# Design review of a minibinder against a Leptospira amidase domain protein

Target sequence: MIMILNPNEINFVELTLTTRVPDHFIENNQVIDPVIAGKIELDRKYRQEFSTAIPRSNPCNYYNCHGLTFASRRTRVINSNEIQIILEDDSYKQIENIRNVMPGDIVVYYQEGDAQHSAIVINVDLTTVLTQVKVVSKWGEGSEFIHLINDCPYARDSDEIKYYRVHSVEHE

Starting binder sequence: SEVEELLEEANEVLELMVYNANTSPELREAWEELQELAQRLEDAADDDDVSDEEFEEMAKQFQRLARKANR

Modelled complex:
């Protein structure tokens, strides 16, 4: 029998987060309550399922994947439309050729145009026929993981993975 | 049974996600969609007119939405 549940109040705050464009505020929410046991158990299950991914933090509610990538671990960015605003306003340019990807570049995992997940590139191995990209990403309220680009839960649902690099706006 | 295990797993996902649902409108909407889809899975399990293929597709859709809501 499927239970009928009602969402509870939870404590969160919105931080001031903007792009380079004046008055473009990015919707965000930092959950200030402790990580609940169910989320800690999910993180443990992910560590078992993705045994080659290396955890490098404990679970926490302060930030999610996009919070790591775009908000310095300060908050969560959930709305996929906000990601597109950040990419455009802050002059991220897509890197079409994976062989040009470098540490510090970012990755966005898309499903039907929606930014489902994002990561930061930490290593690119060009010495093999298949270029191997290693990233760090935050798995929701779970841990940060160091993993190969496809070695995470979100890759299974992605139909497109794009790489980006930020550029200076001072250049015309 | 496999169906009962799937429905129990769906309840566990719903309970896990209800905690976050009020933290953003997108999570609230995703959680409500999960609730509705879980109910449709339960209804479909007892419906002789629903094929195994249709049921399997609904279960896959549930799992995809659950991962989307937990990003």
């Amino acid at each position: 029998m499927i239970m009928i549940l009602n969402p509870n109040e939870i404590n969160f705050v919105e931080l001031t987060l903007t792009t380079r464009v004046p008055d473009h505020f990015i919707e965000n929410n930092q959950v200030i309550d402790p990580v609940i046991a169910g989320k800690i158990e999910l993180d443990r299950k992910y560590r078992q399922e993705f045994s080659t991914a290396i955890p490098r933090s404990n679970p926490c509610n302060y930030y999610n994947c996009h919070g790591l990538t775009f908000a310095s671990r300060r908050t969560r960015v959930i709305n996929s439309n906000e990601i597109q605003i950040i990419l455009e306003d802050d002059s991220y340019k897509q890197i079409e050729n994976i062989r040009n990807v470098m540490p510090g570049d970012i990755v966005v995992y898309y499903q039907e145009g929606d930014a489902q997940h994002s990561a930061i590139v930490i290593n690119v191995d060009l010495t093999t026929v298949l270029t191997q990209v290693k990233v760090v990403s935050k798995w929701g309220e779970g841990s940060e993981f160091i993993h190969l680009i496809n070695d995470c839960p979100y890759a299974r649902d992605s139909d497109e993975i794009k790489y980006y690099r930020v550029h200076s706006v001072e250049h015309e | 049974s496999e169906v009962e295990e799937l429905l129990e797993e769906a309840n566990e996902v719903l309970e896990l996600m209800v905690y976050n649902a009020n933290t953003s409108p997108e999570l609230r909407e995703a959680w409500e969609e999960l609730q509705e889809l879980a109910q449709r899975l339960e209804d479909a399990a007892d419906d002789d007119d629903v094929s195994d293929e249709e049921f399997e597709e609904m279960a896959k859709q549930f799992q995809r939405l659950a991962r989307k809501a937990n990003r």

The target was an amidase domain-containing protein from Leptospira saintgironsiae, possibly a single domain of it, and the binder had 71 residues in three helices. The binder's first two helices lay against the target's N-terminal stretch, from Met1 to Pro7, and the loop joining them reached target Ile10, Ile36 and Arg76. The end of the third helix and the short tail after it sat near target Asp114, Gln116 and Tyr154. All structures and binding outcomes here were computed, and none came from an assay.

1. The first design carried A38S+N70S. Binder Ala38, in the second helix, had packed against target Ile2, while Asn70, in the tail, had hydrogen-bonded to target Lys39 and, through its backbone, to Tyr154. Here the pair lowered predicted binding, and the starting design was kept. The variant could not be placed reliably on the target. Serine may have been too polar beside Ile2 or too short to reach Lys39.

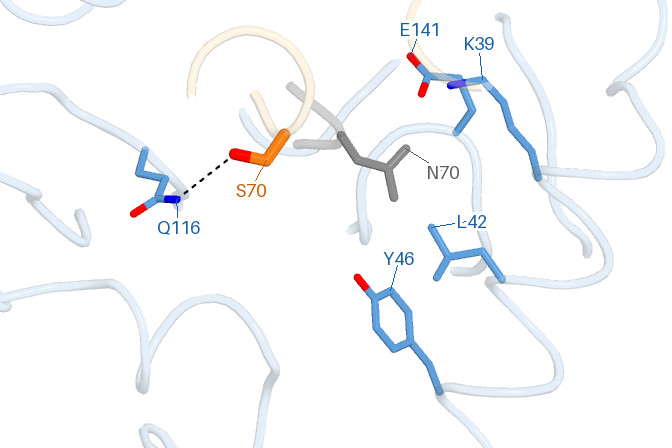
N70S near target Lys39, Leu42 and Glu141, with the old side chain in gray, the new one in orange and target residues in blue. In every panel, a dashed line is a polar contact in that particular model; only those that persist from model to model count as bonds in the text.

2. In N22S+R67Y, the loop residue Asn22 had hydrogen-bonded to the backbone of target Asn8, and Arg67, in the third helix, had touched target Pro153 and formed a salt bridge with Asp157. Judged against the starting design, the pair conferred diminished predicted binding and was dropped. No dependable bound arrangement emerged. Tyrosine could not supply arginine's charge, a plausible cost, though the shorter side chain at 22 may also have mattered.

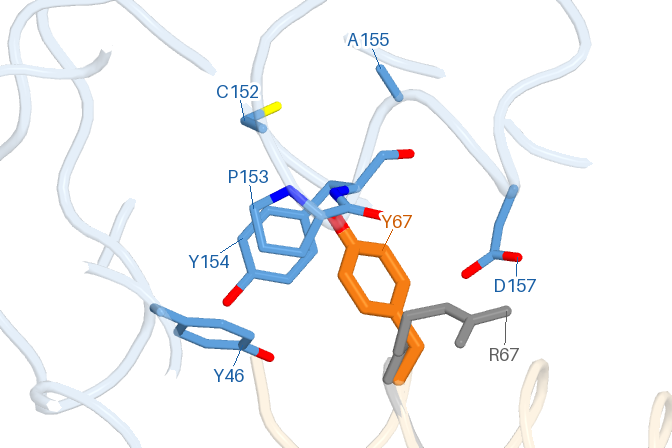
R67Y laid onto the earlier design's pose, near target Pro153, Tyr154 and Asp157.

3. Y19H+W31F changed two aromatic residues. Tyr19, in the loop, had rested on target Ile10 and Ile36, and Trp31, in the second helix, on target Leu5 and Pro7. Once both mutations were made, the modelled interaction was strengthened, and this became the best design so far. His19 and Phe31 kept the same partners. Smaller rings may have fitted these nonpolar patches more comfortably, but the contacts did not explain the gain or assign it to either mutation.

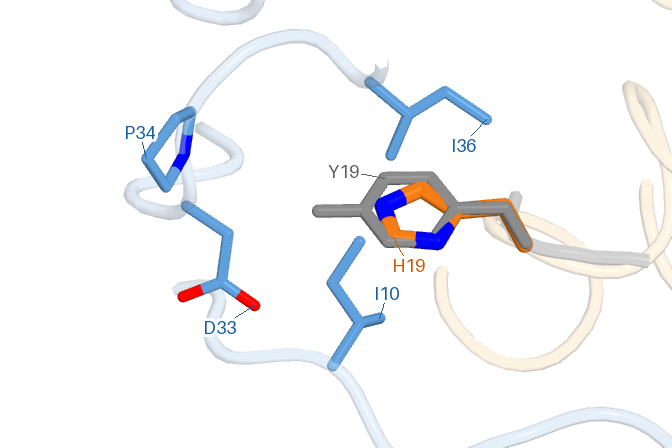
Y19H beside target Ile10, Pro34 and Ile36.

4. H19I replaced the new histidine, which lay against target Ile10 and Ile36. By the model's reckoning, the variant was a much weaker binder than the best design so far, and His19 stayed. Its position on the target was uncertain. Since tyrosine and histidine had both been accommodated, the site probably preferred a flat ring with a polar group to a branched aliphatic side chain.

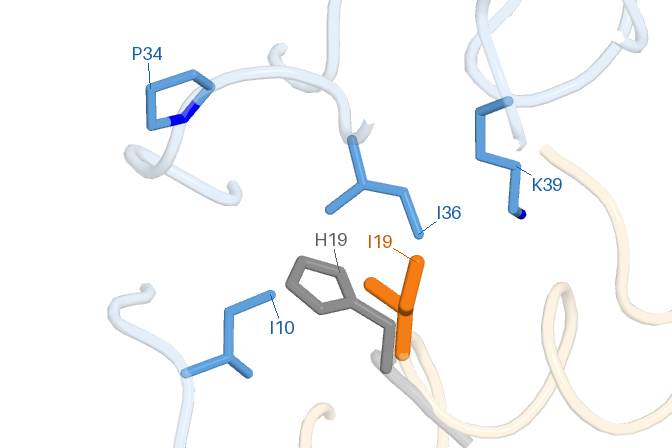
H19I laid onto the earlier design's pose, near target Ile10, Ile36 and Lys39.

5. The next design combined T23S+E26D+K68F. Thr23, in the loop, had contacted target Ile10, Phe12, Asn29 and Arg76. Glu26, in the second helix, had hydrogen-bonded to target Asn79 but sat near the like-charged Glu27, and Lys68, in the third helix, had formed a salt bridge with target Asp114. With all three introduced, the predicted verdict was improvement, and they were carried forward.

The binder shifted, bringing Ser23 against target Ile78 and leaving Asp26 and Phe68 without stable partners. Its first helix gained contacts with target Ile10, Ile36 and Lys39 while losing others at Met1 to Met3. Relief of the repulsion from Glu27 may have helped, as may the new seating, but no mutation was tested alone.

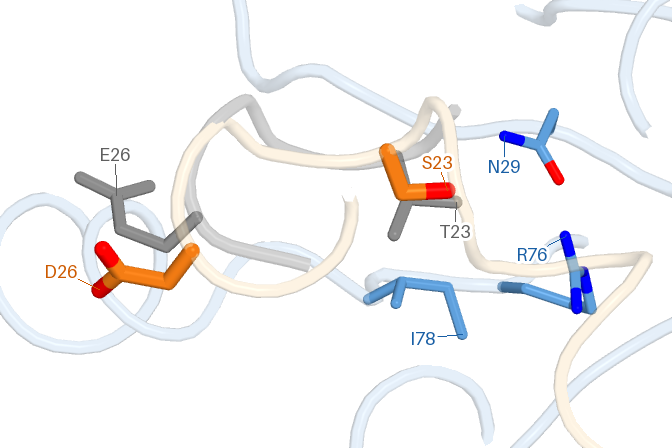
T23S+E26D with the old binder laid onto the new pose, near target Asn29, Arg76 and Ile78.

6. N22S was then made alone, at a loop asparagine that had hydrogen-bonded to target Asn8. Here the mutation lowered predicted binding and was not kept. Ser22 settled against target Pro7 and Ile10 instead. Binder Arg28 picked up a bond to Asn8, but His19 lost its backbone bond to target Arg76. Asparagine's longer amide probably held the loop in a better position.

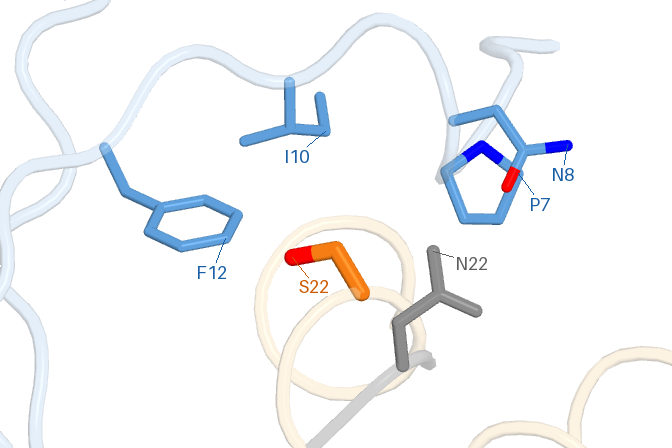
N22S among target Pro7, Asn8, Ile10 and Phe12.

7. In V18Y+F31L, Val18, at the end of the first helix, had nestled against target Leu5, Pro7 and Ile10, and Phe31 had also touched Pro7. Judged against the best design so far, the pair conferred greatly diminished predicted binding and was discarded. The model found no convincing complex. Tyrosine may have been too long for the space, or leucine a poor substitute for a ring lying against proline.

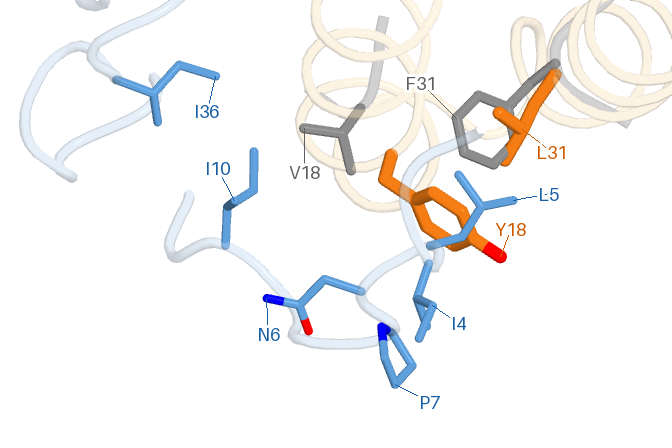
V18Y+F31L near target Leu5, Pro7 and Ile10.

8. L14W+E15D altered neighbors in the first helix. Leu14 had only grazed target Leu5, and Glu15 had leaned on target Ile36. Once these mutations were made, the computed interaction was severely undermined, and both were left behind. The binding geometry was unresolved. Tryptophan could have crowded the interface, while aspartate offered less reach and generally suits helices less well than glutamate.

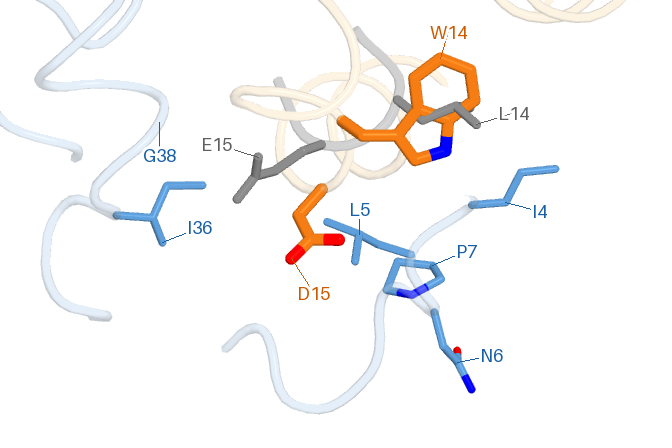
L14W+E15D near target Leu5, Pro7 and Ile36.

9. The design L16E+V18M+R67Y changed both the first and third helices. Leu16 had packed against target Lys39 and Leu42, with a backbone bond to Lys39. Val18 had touched target Leu5, Pro7 and Ile10, and Arg67 now lay against target Gln111. With these introduced, the predicted verdict was severe impairment, so none was retained. No trustworthy placement was found. A charge against Leu42 was one plausible cost, even with Lys39 nearby, but the effects could not be separated.

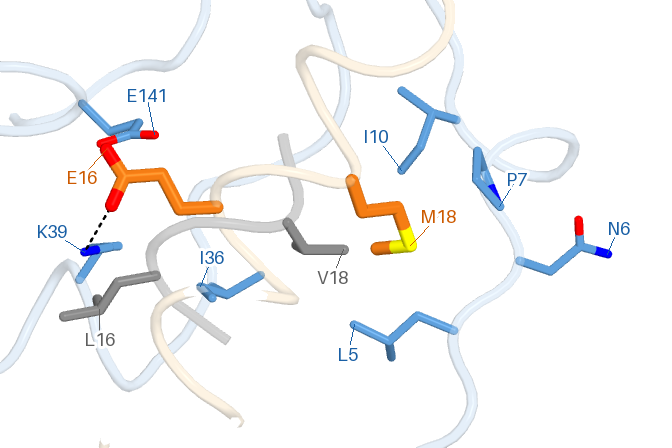
L16E+V18M near target Pro7, Ile10 and Lys39.

10. L16F+N70I+R71Y changed the same Leu16, beside target Lys39 and Leu42, and both tail residues. Asn70 had touched target Leu42 and hydrogen-bonded to Tyr154 and the backbone of Trp139. Arg71 had paired with target Asp114, lain against Gln116 and bonded through its backbone to Asn64. Here the mutations sharply lowered predicted binding and were dropped. The variant had no well-defined binding mode. Losing the tail's amide and charge probably removed an anchor, although the bulkier Phe16 may have contributed.

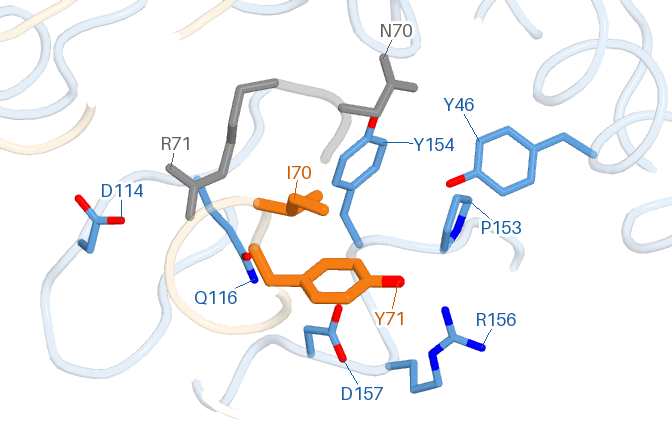
N70I+R71Y laid onto the earlier design's pose, near target Asp114, Gln116 and Tyr154.

11. In S23L+R67N+R71L, Ser23 had contacted target Ile78, Arg67 had contacted target Gln111, and Arg71 had made the salt bridge to target Asp114. Judged against the best design so far, the set conferred much poorer predicted binding and was set aside. It could not be docked with confidence. Removing both arginines near an acidic residue was a likely cost, and leucine may also have crowded the loop.

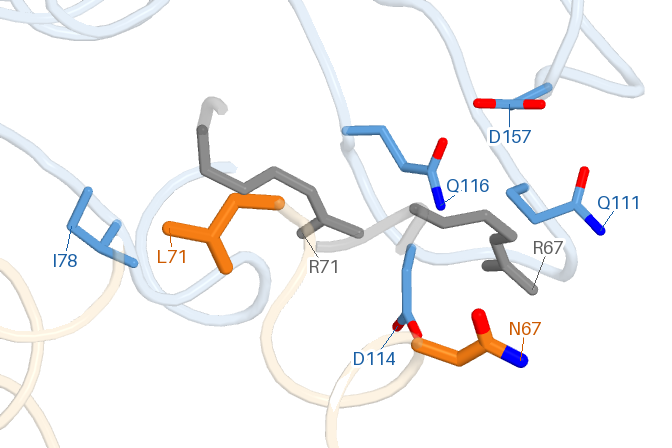
R67N+R71L near target Gln111, Asp114 and Gln116.

12. P25K replaced a proline at the start of the second helix that had no persistent contact with the target. Once it was made, the predicted interaction was weakened, and Pro25 stayed. Lys25 found no partner either. Binder Leu7 and Asn11 gained contacts at the target's N-terminus, while Leu16 and Asn70 lost backbone bonds to target Lys39 and Tyr154. The effect seemed indirect, perhaps arising from altered geometry at the start of the helix.

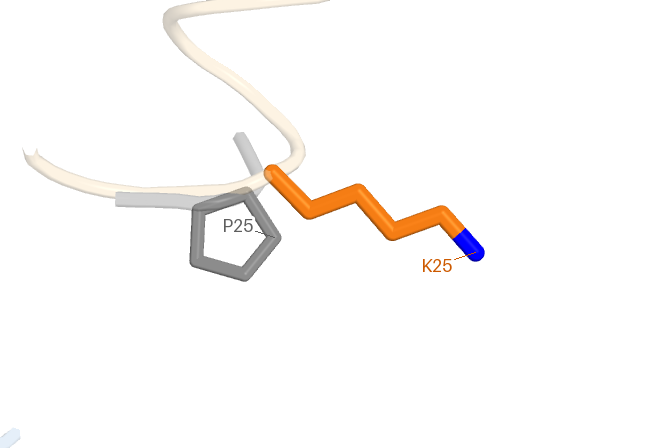
P25K, with no target residue close enough to be drawn.

13. N11Q+N70R lengthened two asparagines. Asn11, in the first helix, had no lasting partner at this stage, whereas Asn70 had touched target Leu42 and bonded to Trp139 and Tyr154. By the model's reckoning, this was a weaker binder than the best design so far, and it was not kept. Gln11 just brushed target Met1 and Ile2. Arg70 reached target Pro153 and formed a salt bridge with Asp157, but gave up Leu42 and the Trp139 backbone bond. The new charge pair may not have made up for the compact amide's fit.

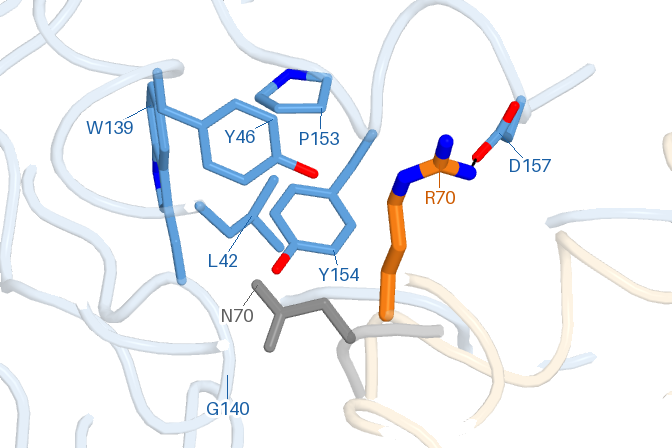
N70R near target Trp139, Tyr154 and Asp157.

14. N11Q+N20G paired the same change at the unengaged Asn11 with one at Asn20, a loop residue that had hydrogen-bonded to target Arg76 and touched Ile78. With both introduced, the predicted verdict was impairment, and neither was retained. Gln11 again skimmed target Met1 and Ile2, while Gly20 scarcely reached Arg76. Binder His19 and Asn22 also lost hydrogen bonds. Glycine probably loosened the loop, though a cost from Gln11 could not be excluded.

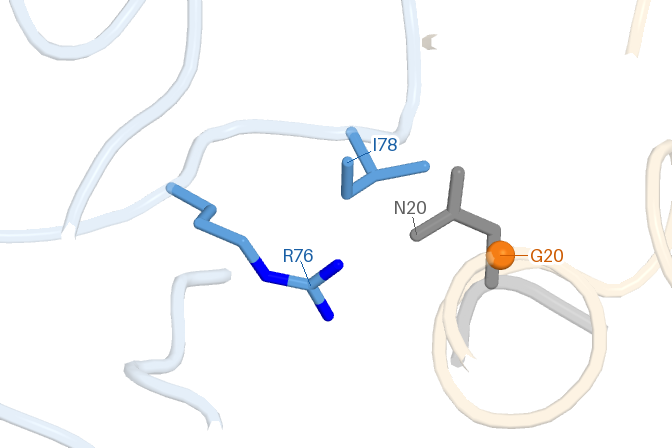
N20G beside target Arg76 and Ile78.

15. In V18H+A59K, Val18 had sat against target Leu5, Pro7 and Ile10, while Ala59, in the third helix, had made no regular contact. Here the pair raised predicted binding and gave a new best design so far. His18 only lightly touched target Asn6 and Pro7, and Lys59 had no steady partner. The binder shifted again, losing some contacts at target Ile10, Ile36 and Lys39. In exchange, Asn20 bonded to target Glu141, and Ser23 engaged target Phe12 and Asn29. The gain may have come from this reseating of the loop, but neither mutation could be credited alone.

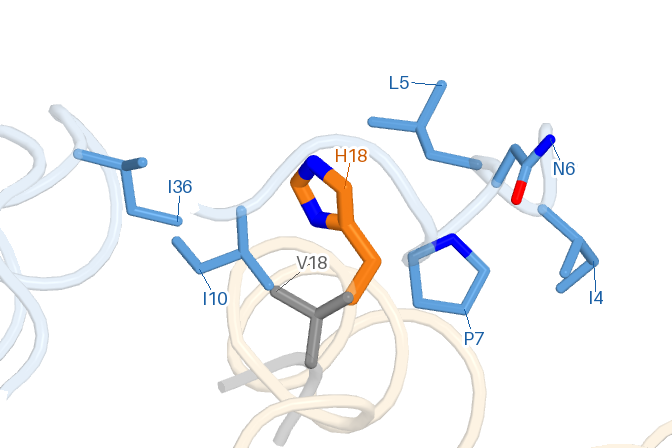
V18H near target Leu5, Asn6, Pro7 and Ile10.

16. L27W+R67W placed tryptophans in the second and third helices. Leu27 had rested on target Ile78, and Arg67 now both touched target Gln111 and formed a salt bridge with Asp114. Judged against the best design so far, the pair conferred far weaker predicted binding and was discarded. No credible bound structure resulted. Crowding at Ile78 and loss of the charge pair were both plausible causes.

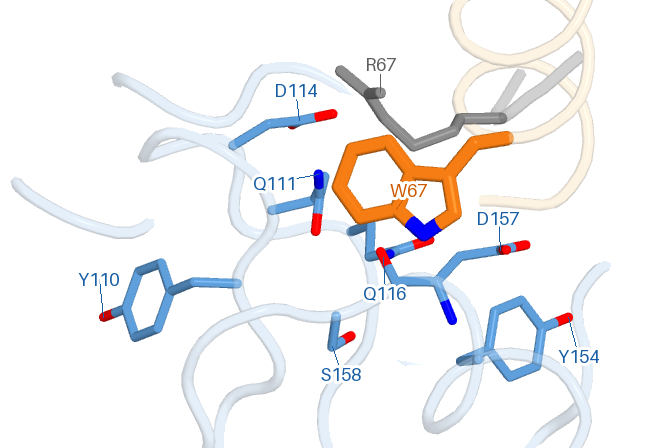
R67W laid onto the earlier design's pose, near target Gln111, Asp114 and Gln116.

17. P25K was made again, now in a binder whose Pro25 lay against target Glu27. Once it was made, the modelled interaction was strengthened, and the mutation was carried forward. Lys25 made only glancing contact with Glu27, while binder Asn11 and Glu15 gained packing against target Met3, and Phe31 against target Leu5. The contrast with design 12 suggested a dependence on how the binder was seated. A positive charge may have helped with Glu27 now close by, although no salt bridge appeared.

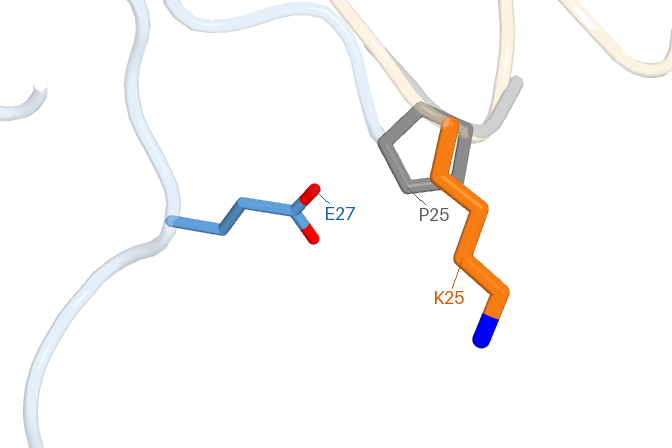
P25K beside target Glu27.

18. In E15N+N22I, Glu15 had packed against target Met3 and the loop's Asn22 against target Pro7. By the model's reckoning, the variant was a far weaker binder than the best design so far, and it was dropped. Its placement remained uncertain. Asparagine may have shortened the reach to Met3 and destabilized the helix, or branched isoleucine may have distorted the loop.

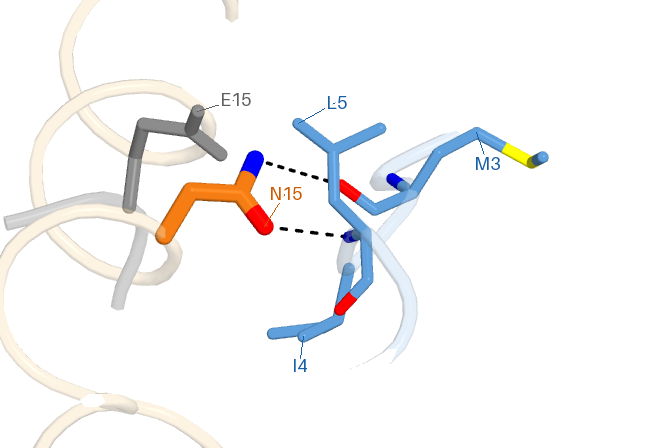
E15N near target Met3, Ile4 and Leu5.

Design 17 was the best overall, with a confidently modelled interface and far better predicted binding than the start. It carried V18H+Y19H+T23S+P25K+E26D+W31F+A59K+K68F.

Final binder sequence: SEVEELLEEANEVLELMHHNANSSKDLREAFEELQELAQRLEDAADDDDVSDEEFEEMKKQFQRLARFANR

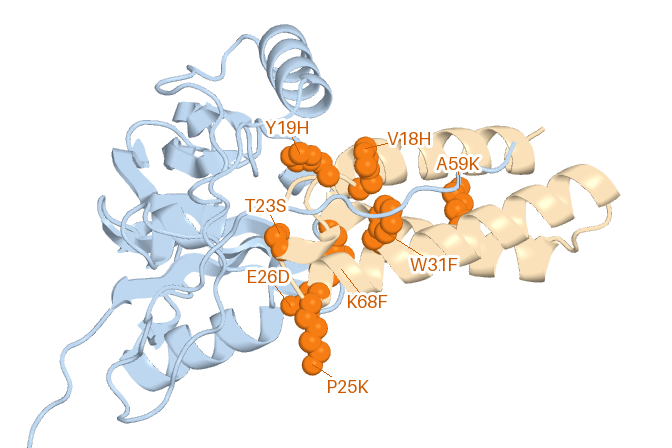
The final complex, with the target in pale blue, the binder in pale orange and side chains that differ from the start as orange spheres.

The predictions favored a binder that covered the target's nonpolar patches with moderately sized side chains. In the final model, binder His18 and Phe31 met target Leu5, Phe31 also covered Pro7, and His19 lay on Ile36. Binder Leu16 packed against target Gly38 and Lys39, and Leu27 and Phe68 against Ile78. Binder Asn11 and Glu42 hydrogen-bonded to the backbone at the target's N-terminus. In the loop, small polar residues were favored, with Asn20 bonding to target Glu141, Asn22 resting on Pro7 and Ser23 bonding to Asn29 and Arg76.

At the binder's C-terminal end, the predictions favored an amide at 70, which reached target Lys39 and the backbones of Trp139 and Glu141, and arginines at 67 and 71, both paired with target Asp114. Every design that replaced one of these residues fared worse, though always with other mutations present. The same caveat applied to the poor showing of tryptophan at 14 or 27 and of tyrosine or methionine at 18. The clearest substitutions to avoid, each tested alone, were isoleucine at 19 and serine at 22. Lysine at 25 was favored only once that position lay beside target Glu27.